User: An aspartate sits among the prolines and leucines of a loop in this antibiotic biosynthesis monooxygenase from Mycobacteriaceae. How does the nanobody meet it?

Target: MSPTLLHLPILAGQTPETKEFLAELSGPRAQAYAESQRALEVGKEAWFITRSGDDDILVAYLESVDFAVALQRMSASAQPFDRWFKDRLRSCTGLDLDNPPAMSLPELAAYYTES

Starting nanobody: EVQLVESGGGLVQAGDSLRLSCTASGRTSSIRGTAWFRQAPGKEREFVSVIAKYFGWTDYADSVRGRFSISADSAKNTVYLQMNSLKPEDTAVYYCAVSKIYSGSGARPEELYDHWGQGTQVTVSS

Predicted complex (target, then binder):
Amino acid sequence: MSPTLLHLPILAGQTPETKEFLAELSGPRAQAYAESQRALEVGKEAWFITRSGDDDILVAYLESVDFAVALQRMSASAQPFDRWFKDRLRSCTGLDLDNPPAMSLPELAAYYTES
Amino acid sequence: EVQLVESGGGLVQAGDSLRLSCTASGRTSSIRGTAWFRQAPGKEREFVSVIAKYFGWTDYADSVRGRFSISADSAKNTVYLQMNSLKPEDTAVYYCAVSKIYSGSGARPEELYDHWGQGTQVTVSS
């Protein structure tokens, strides 16, 4: 699996909504989230909120078989959880996962895993 | 709210270059995409170019691809449209517009854009 990092500045005033969105992933929606991640072939995903300048930044770290394929599958998905996920991410960050732009992602510079 | 001011328009000759600026003020942290549109006399307003703030993704209308270049200076909250090899057909009022949504194919329709500038006139004489 390959690591991917996303930096998604949170829209002004949307940090509380972003925290609620993330809490639902580990709370009432945890099983649907796990099923969605399996369908995307994402084996790990961690979400962080940090501050950079005047912005709060939603940071996603994930490990997937193929991120470009995962992105295409999410874009094409009409599953109820995936539609909810895309709507919440759009509301929090402005990213349109139904029509994702080509993304210049952070370069993986070093990686350790214990085998 | 966001306010947008375009500048850099003017009268030039065919083949010349011109650089337009769009400077944003106010609640600029919600801007995700900035686009240029243009409206020629008697025609509908049309998409010219777009830049996505955090991913550096750009797109261009076919009529300007290879001649126009969009760029951003985030320190100045300014987006530029470098227009090279200008033709009389490029004569129009040029508008900048911003959206809190950044999208690939969904970034071309006018309906995505929440705030618009007043426009700047570009006139290209033959």

Reply: All structures and binding changes here are computed, not measured. Numbering runs sequentially along each chain. The binder's CDR3 follows target Gly94 to Asn99, including that aspartate, Asp96. CDR2 covers target Leu8, Pro9 and Pro101 to Met103, while CDR1 reaches Pro9, Leu11 and Thr93. Each candidate mutates the template, the best binder so far.

User: What is the impact of asparagine in place of Arg32 and threonine in place of Ser103?

Reply: Predicted binding strength drops sharply, with no reliable pose. Arg32 hydrogen-bonds to the target backbone at Pro9, Ile10 and Thr93, a span probably beyond asparagine, though the Ser103 mutation may contribute.

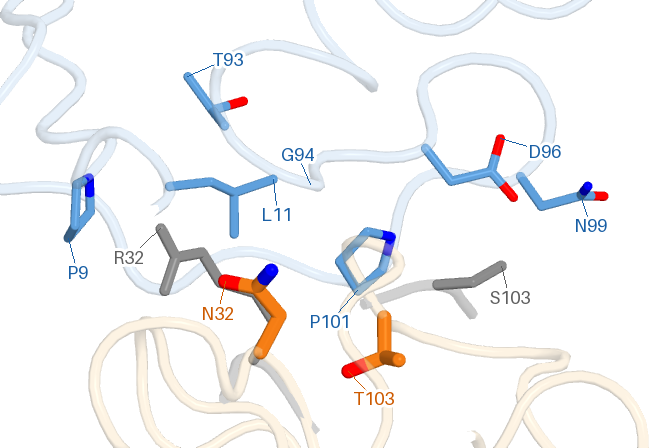
Asn32 and Thr103 overlaid on the template pose near target Pro9 and Asp96, with old side chains gray, new ones orange and target residues blue. Dashes in these pictures mark polar contacts in a single prediction; a bond that most other predictions lack is treated as absent in the text.

User: Does proline in place of Phe55, with isoleucine in place of Ser103, strengthen the hold?

Reply: No, predicted binding gets far weaker, and placement is uncertain. Proline lacks the aromatic ring that rests on target Leu8 and Met103, and isoleucine lacks serine's hydroxyl for target Asp96.

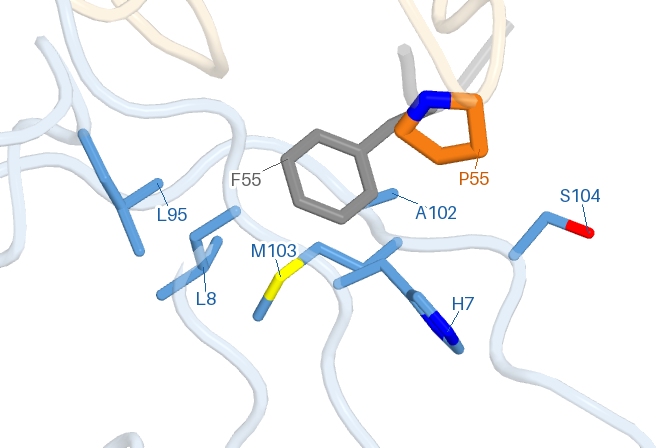
Pro55 overlaid on the template pose near target Leu8 and Met103.

User: Is complex formation favoured by tyrosine in place of Phe55 and serine in place of Ile101?

Reply: It is predicted to be strongly disfavoured, with no dependable pose. Serine may be too small to replace isoleucine against target Arg90 and Gly94, but tyrosine's role is unresolved.

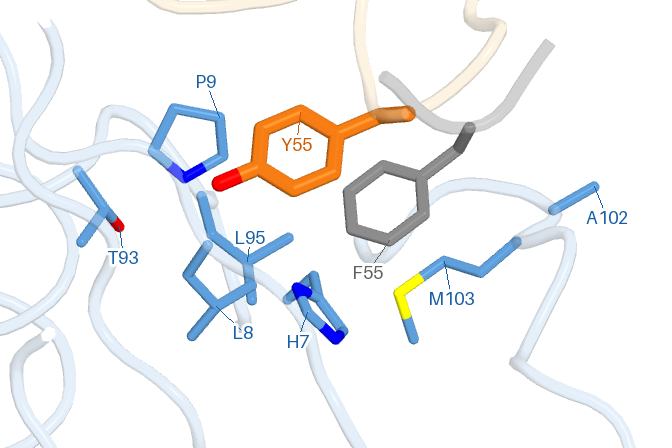
Tyr55 near target Leu8 and Met103.

User: Is phenylalanine in place of Tyr54, with tyrosine in place of Lys100, harmful or helpful?

Reply: Very harmful in the prediction, which settles on no pose. Tyr54 rests on target Pro9, and Lys100 only grazes target Leu11 and Gly94. Those contacts don't explain the loss.

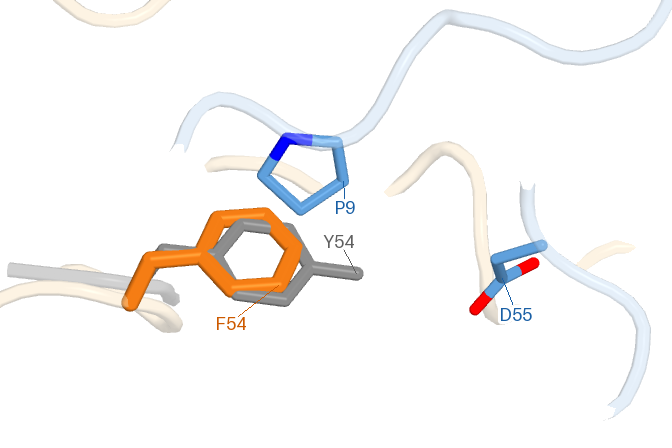
Phe54 near target Pro9 and Asp55.

User: Could tryptophan in place of Arg32 and leucine in place of Ser103 weaken the interaction?

Reply: Yes, greatly, by prediction, and no convincing pose emerges. Both mutations put hydrophobic bulk where polar side chains hydrogen-bond to the target, a plausible mismatch.

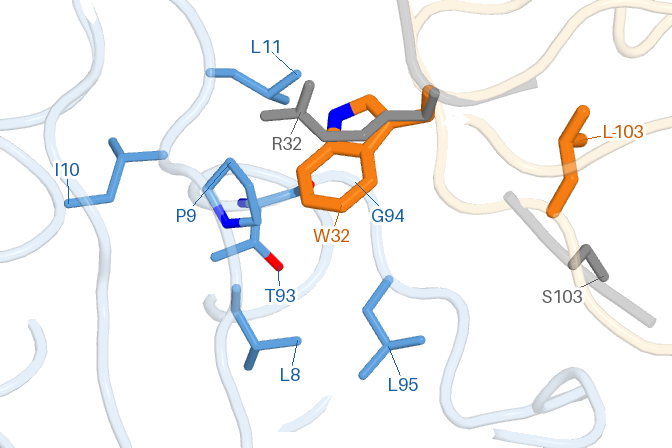
Trp32 and Leu103 overlaid on the template pose, with target Pro9, Leu11 and Thr93.

User: How do asparagine in place of Ser30 and isoleucine in place of Tyr54 affect binding?

Reply: Predicted strength increases greatly, making this the template. Where serine only brushes target Leu11 and Ala12, asparagine's longer side chain lies against both, adding a hydrogen bond to Ala12's backbone. Ile54 still covers target Pro9, and binder Lys100 settles against Leu11. The mutations share the credit.

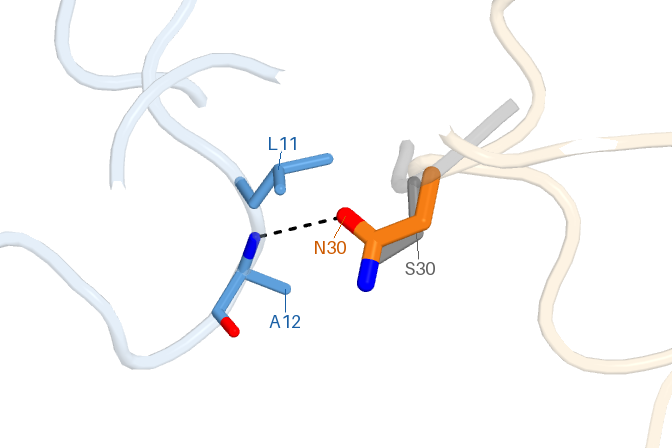
Asn30 beside target Leu11 and Ala12.

User: Does serine in place of Asn30, with glycine in place of Pro109, tighten the grip?

Reply: No, modelled binding weakens. Serine gives up the packing and hydrogen bond at target Leu11 and Ala12. Binder position 109 makes no lasting contact, though glycine might loosen CDR3.

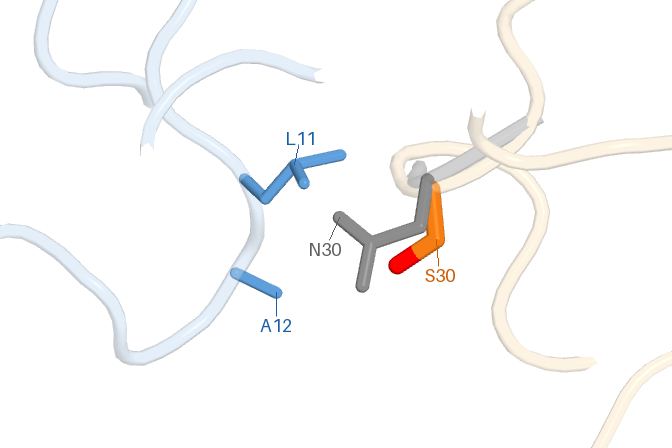
Ser30 beside target Leu11 and Ala12.

User: Is the complex favoured by histidine in place of Ala52 and phenylalanine in place of Trp57?

Reply: Favoured, the prediction says, and both are carried forward. The smaller Phe57 still covers target Pro101 and Ala102, while His52 just reaches Pro101. Binder Phe55 gains a backbone hydrogen bond with target Ser104, suggesting CDR2 seats better.

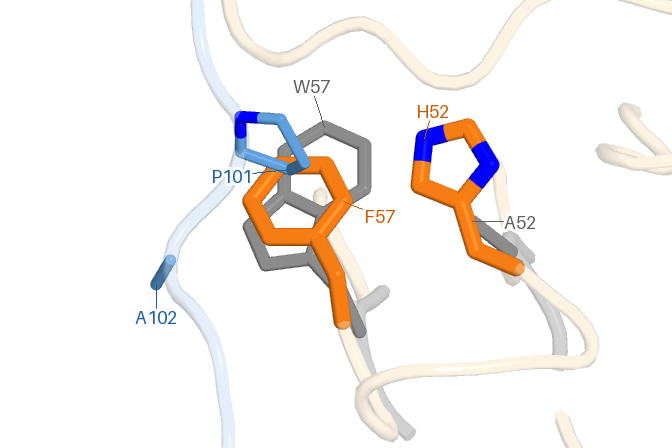
Phe57 and His52 beside target Pro101 and Ala102.

User: Is histidine in place of Arg32, with tyrosine in place of Phe55, harmful or helpful?

Reply: Neither; it is predicted to be roughly neutral, so the template stays. His32 keeps target Leu11 and Thr93 but loses Pro9, as does binder Ile54. Tyr55 trades target Leu8 for Leu6, Leu105 and hydrogen bonds with His7. Gains and losses may cancel.

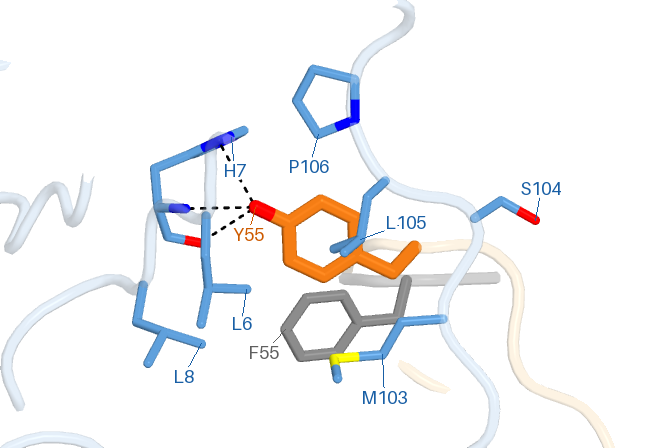
Tyr55 among target Leu6, His7, Met103 and Leu105.

User: Could methionine in place of Phe57 and arginine in place of Ile101 weaken binding?

Reply: Yes, a severe loss is predicted, without a trustworthy pose. Methionine removes the flat ring from target Pro101, and arginine may bring positive charge too near target Arg90.

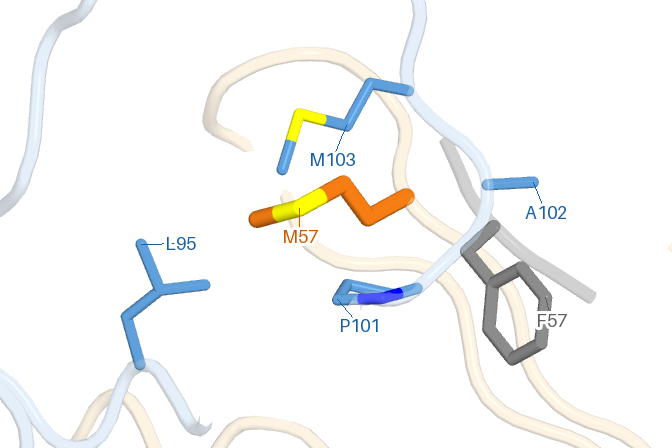
Met57 near target Pro101 and Ala102.

User: What follows from threonine in place of Ser29 and aspartate in place of Gly106?

Reply: Computed binding strength decreases steeply. Thr29, like serine, hardly meets target Ala12 and Asp55. Asp106 gains contact with target Asn99 but approaches target Asp96, so repulsion is a likely cause.

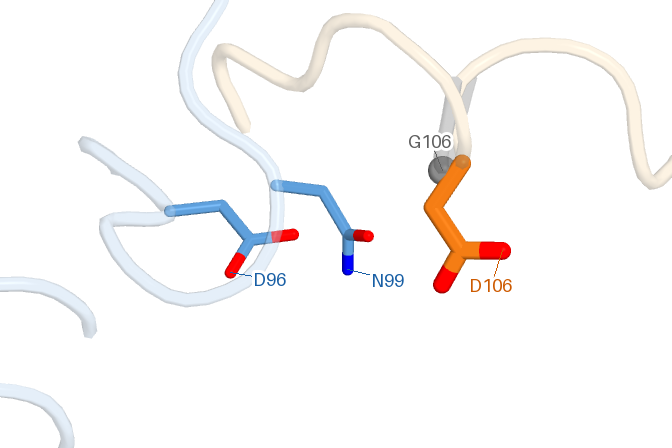
Asp106 near target Asp96 and Asn99.

User: Does lysine in place of Tyr102, with asparagine in place of Ser103, strengthen binding?

Reply: No, it is expected to be much weaker, with no clear pose. Tyr102 pairs its backbone with target Gly94 and Asp96, and Ser103 also bonds to Asp96. New side chains may disturb that close fit.

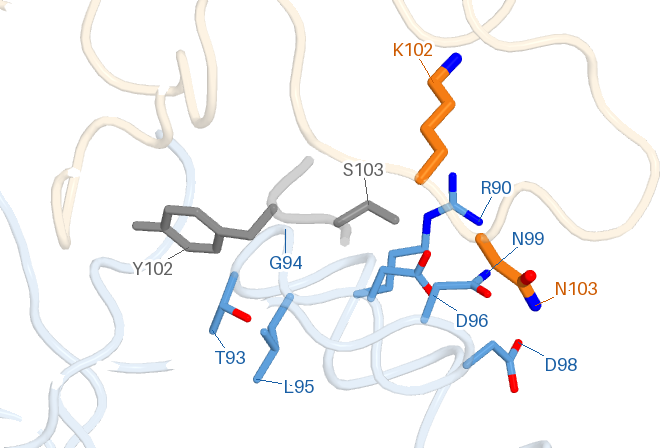
Lys102 and Asn103 overlaid on the template pose near target Gly94 and Asp96.

User: Is complex formation favoured by serine in place of Asn30 and tryptophan in place of Phe57?

Reply: Heavily disfavoured in the model. Serine bonds to target Ala12 here but loses asparagine's packing. Tryptophan keeps target Pro101 and Ala102, yet binder Phe55 loses target Leu8 and Ser104, perhaps displaced by the larger ring.

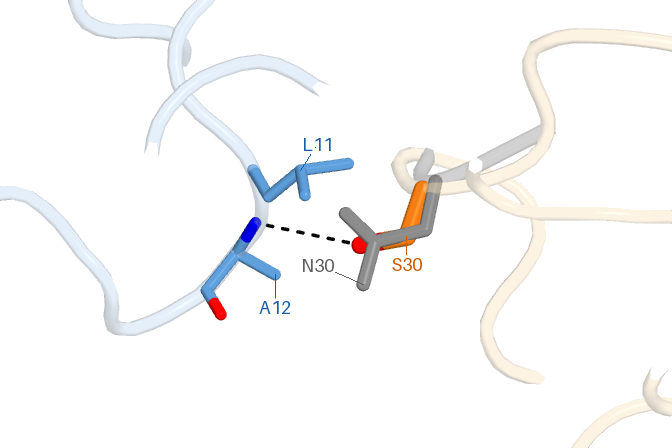
Ser30 near target Leu11 and Ala12.

User: Is threonine in place of Ser103, with valine in place of Gly106, harmful or helpful?

Reply: Predicted to be harmful. Threonine preserves serine's bonds to target Asp96 and Asn99. Valine loses glycine's faint touch on Asn99, and binder Ser105 loses its hydrogen bond there, possibly because branching reshapes the loop.

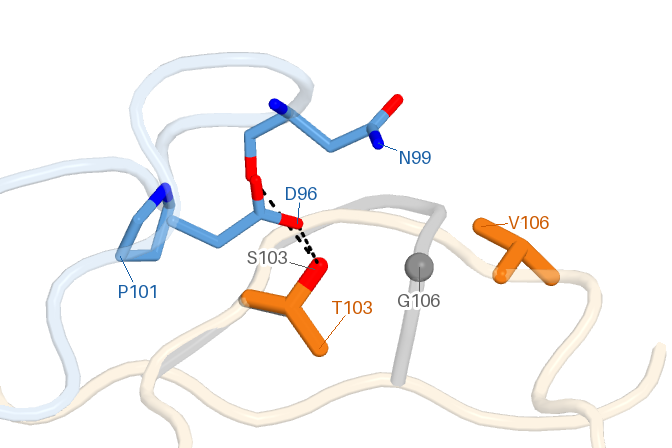
Thr103 and Val106 near target Asp96 and Asn99.

User: Could phenylalanine in place of Lys100 and threonine in place of Gly106 weaken the interaction?

Reply: Yes, it should weaken considerably, by prediction. Phenylalanine only skims target Leu11, where lysine packs. Thr106 makes no stable contact, and binder Ser103 and Ser105 lose hydrogen bonds to target Asn99, again suggesting the loop prefers glycine.

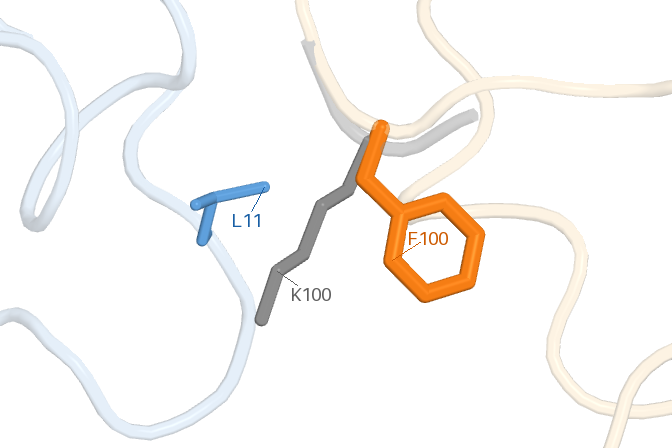
Phe100 near target Leu11.

User: What is the impact of glutamate in place of Tyr102 and asparagine in place of Pro109?

Reply: Predicted binding strength increases, and this becomes the template. Glu102 loses tyrosine's contact with target Leu95 but keeps the backbone bonds, which need no aromatic ring. Asn109 stays off the target, and binder His52 now rests on target Pro101. These contacts only partly explain the gain.

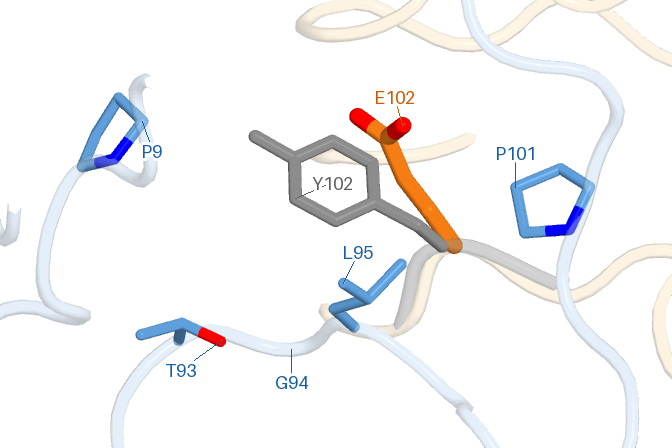
Glu102 near target Gly94 and Leu95.

User: Does tryptophan in place of Phe55, with asparagine in place of Gly104, strengthen the hold?

Reply: No, computed binding gets weaker. Trp55 adds target Pro101 to Leu8, Leu95 and Met103, and Asn104 adds packing on target Asn99. However, binder His52 loses Pro101 and Phe57 loses target Ala102, suggesting crowding.

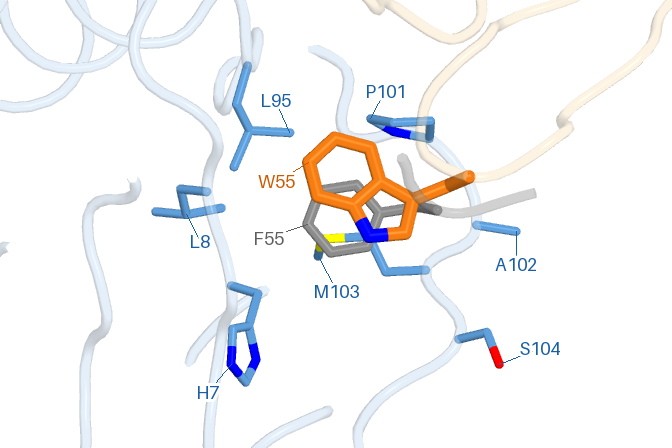
Trp55 among target Leu8, Leu95, Pro101 and Met103.

User: Is the complex favoured by tyrosine in place of Glu102 and glutamine in place of Gly104?

Reply: It is predicted to be strongly disfavoured. Both keep their backbone bonds, and tyrosine regains target Leu95. But binder Phe55 loses Leu95, Arg32 loses target Leu11 and His52 loses target Pro101, so the added bulk may shift the interface.

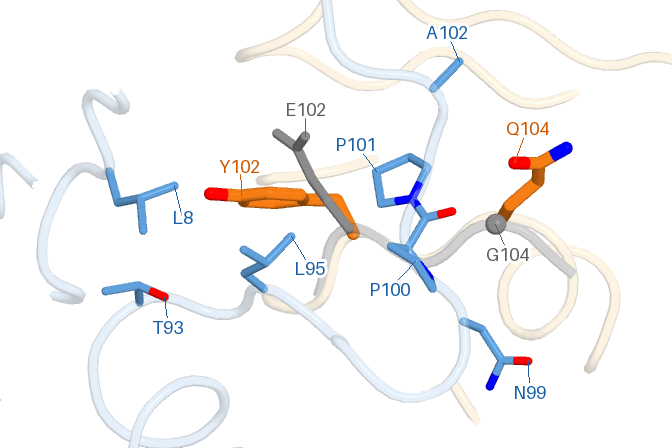
Tyr102 and Gln104 near target Leu95 and Asn99.

User: Which design comes out best, and what does this target want?

Reply: The best carries Asn30, His52, Ile54, Phe57, Glu102 and Asn109. It is predicted to bind far better than the start, with a confidently modelled interface.

Final nanobody: EVQLVESGGGLVQAGDSLRLSCTASGRTSNIRGTAWFRQAPGKEREFVSVIHKIFGFTDYADSVRGRFSISADSAKNTVYLQMNSLKPEDTAVYYCAVSKIESGSGARNEELYDHWGQGTQVTVSS

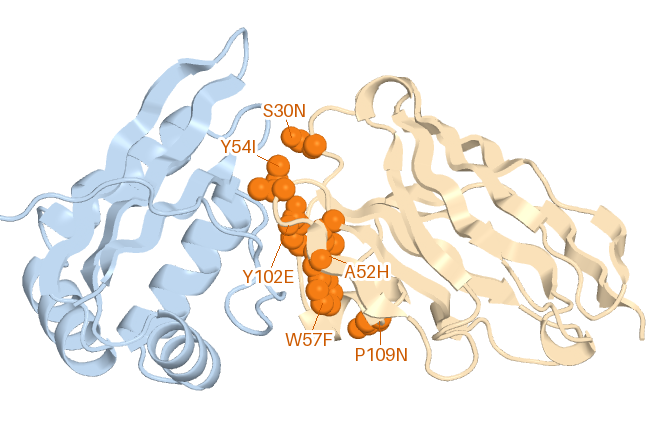
The final complex, with target pale blue, binder pale orange and mutated side chains as orange spheres.

The predictions favour asparagine at binder position 30 for target Leu11 and Ala12, and a hydrogen-bond donor such as Arg32 for the backbone around Pro9 and Thr93. The target's hydrophobic patch suits moderately sized side chains: Ile54 on Pro9, Phe55 on Leu8, Leu95 and Met103, and His52 and Phe57 on Pro101.

In CDR3, they favour Lys100 against target Leu11, Ile101 against Arg90, backbone pairing through Glu102 and Gly104, and small hydroxyl side chains at 103 and 105 for Asp96 and Asn99. They argue against tryptophan at binder positions 55 or 57, aromatics at 100, bulk at 103, and replacing Gly104 or Gly106, especially with an acid at 106. Because the mutations come in pairs, each single-position preference remains an inference.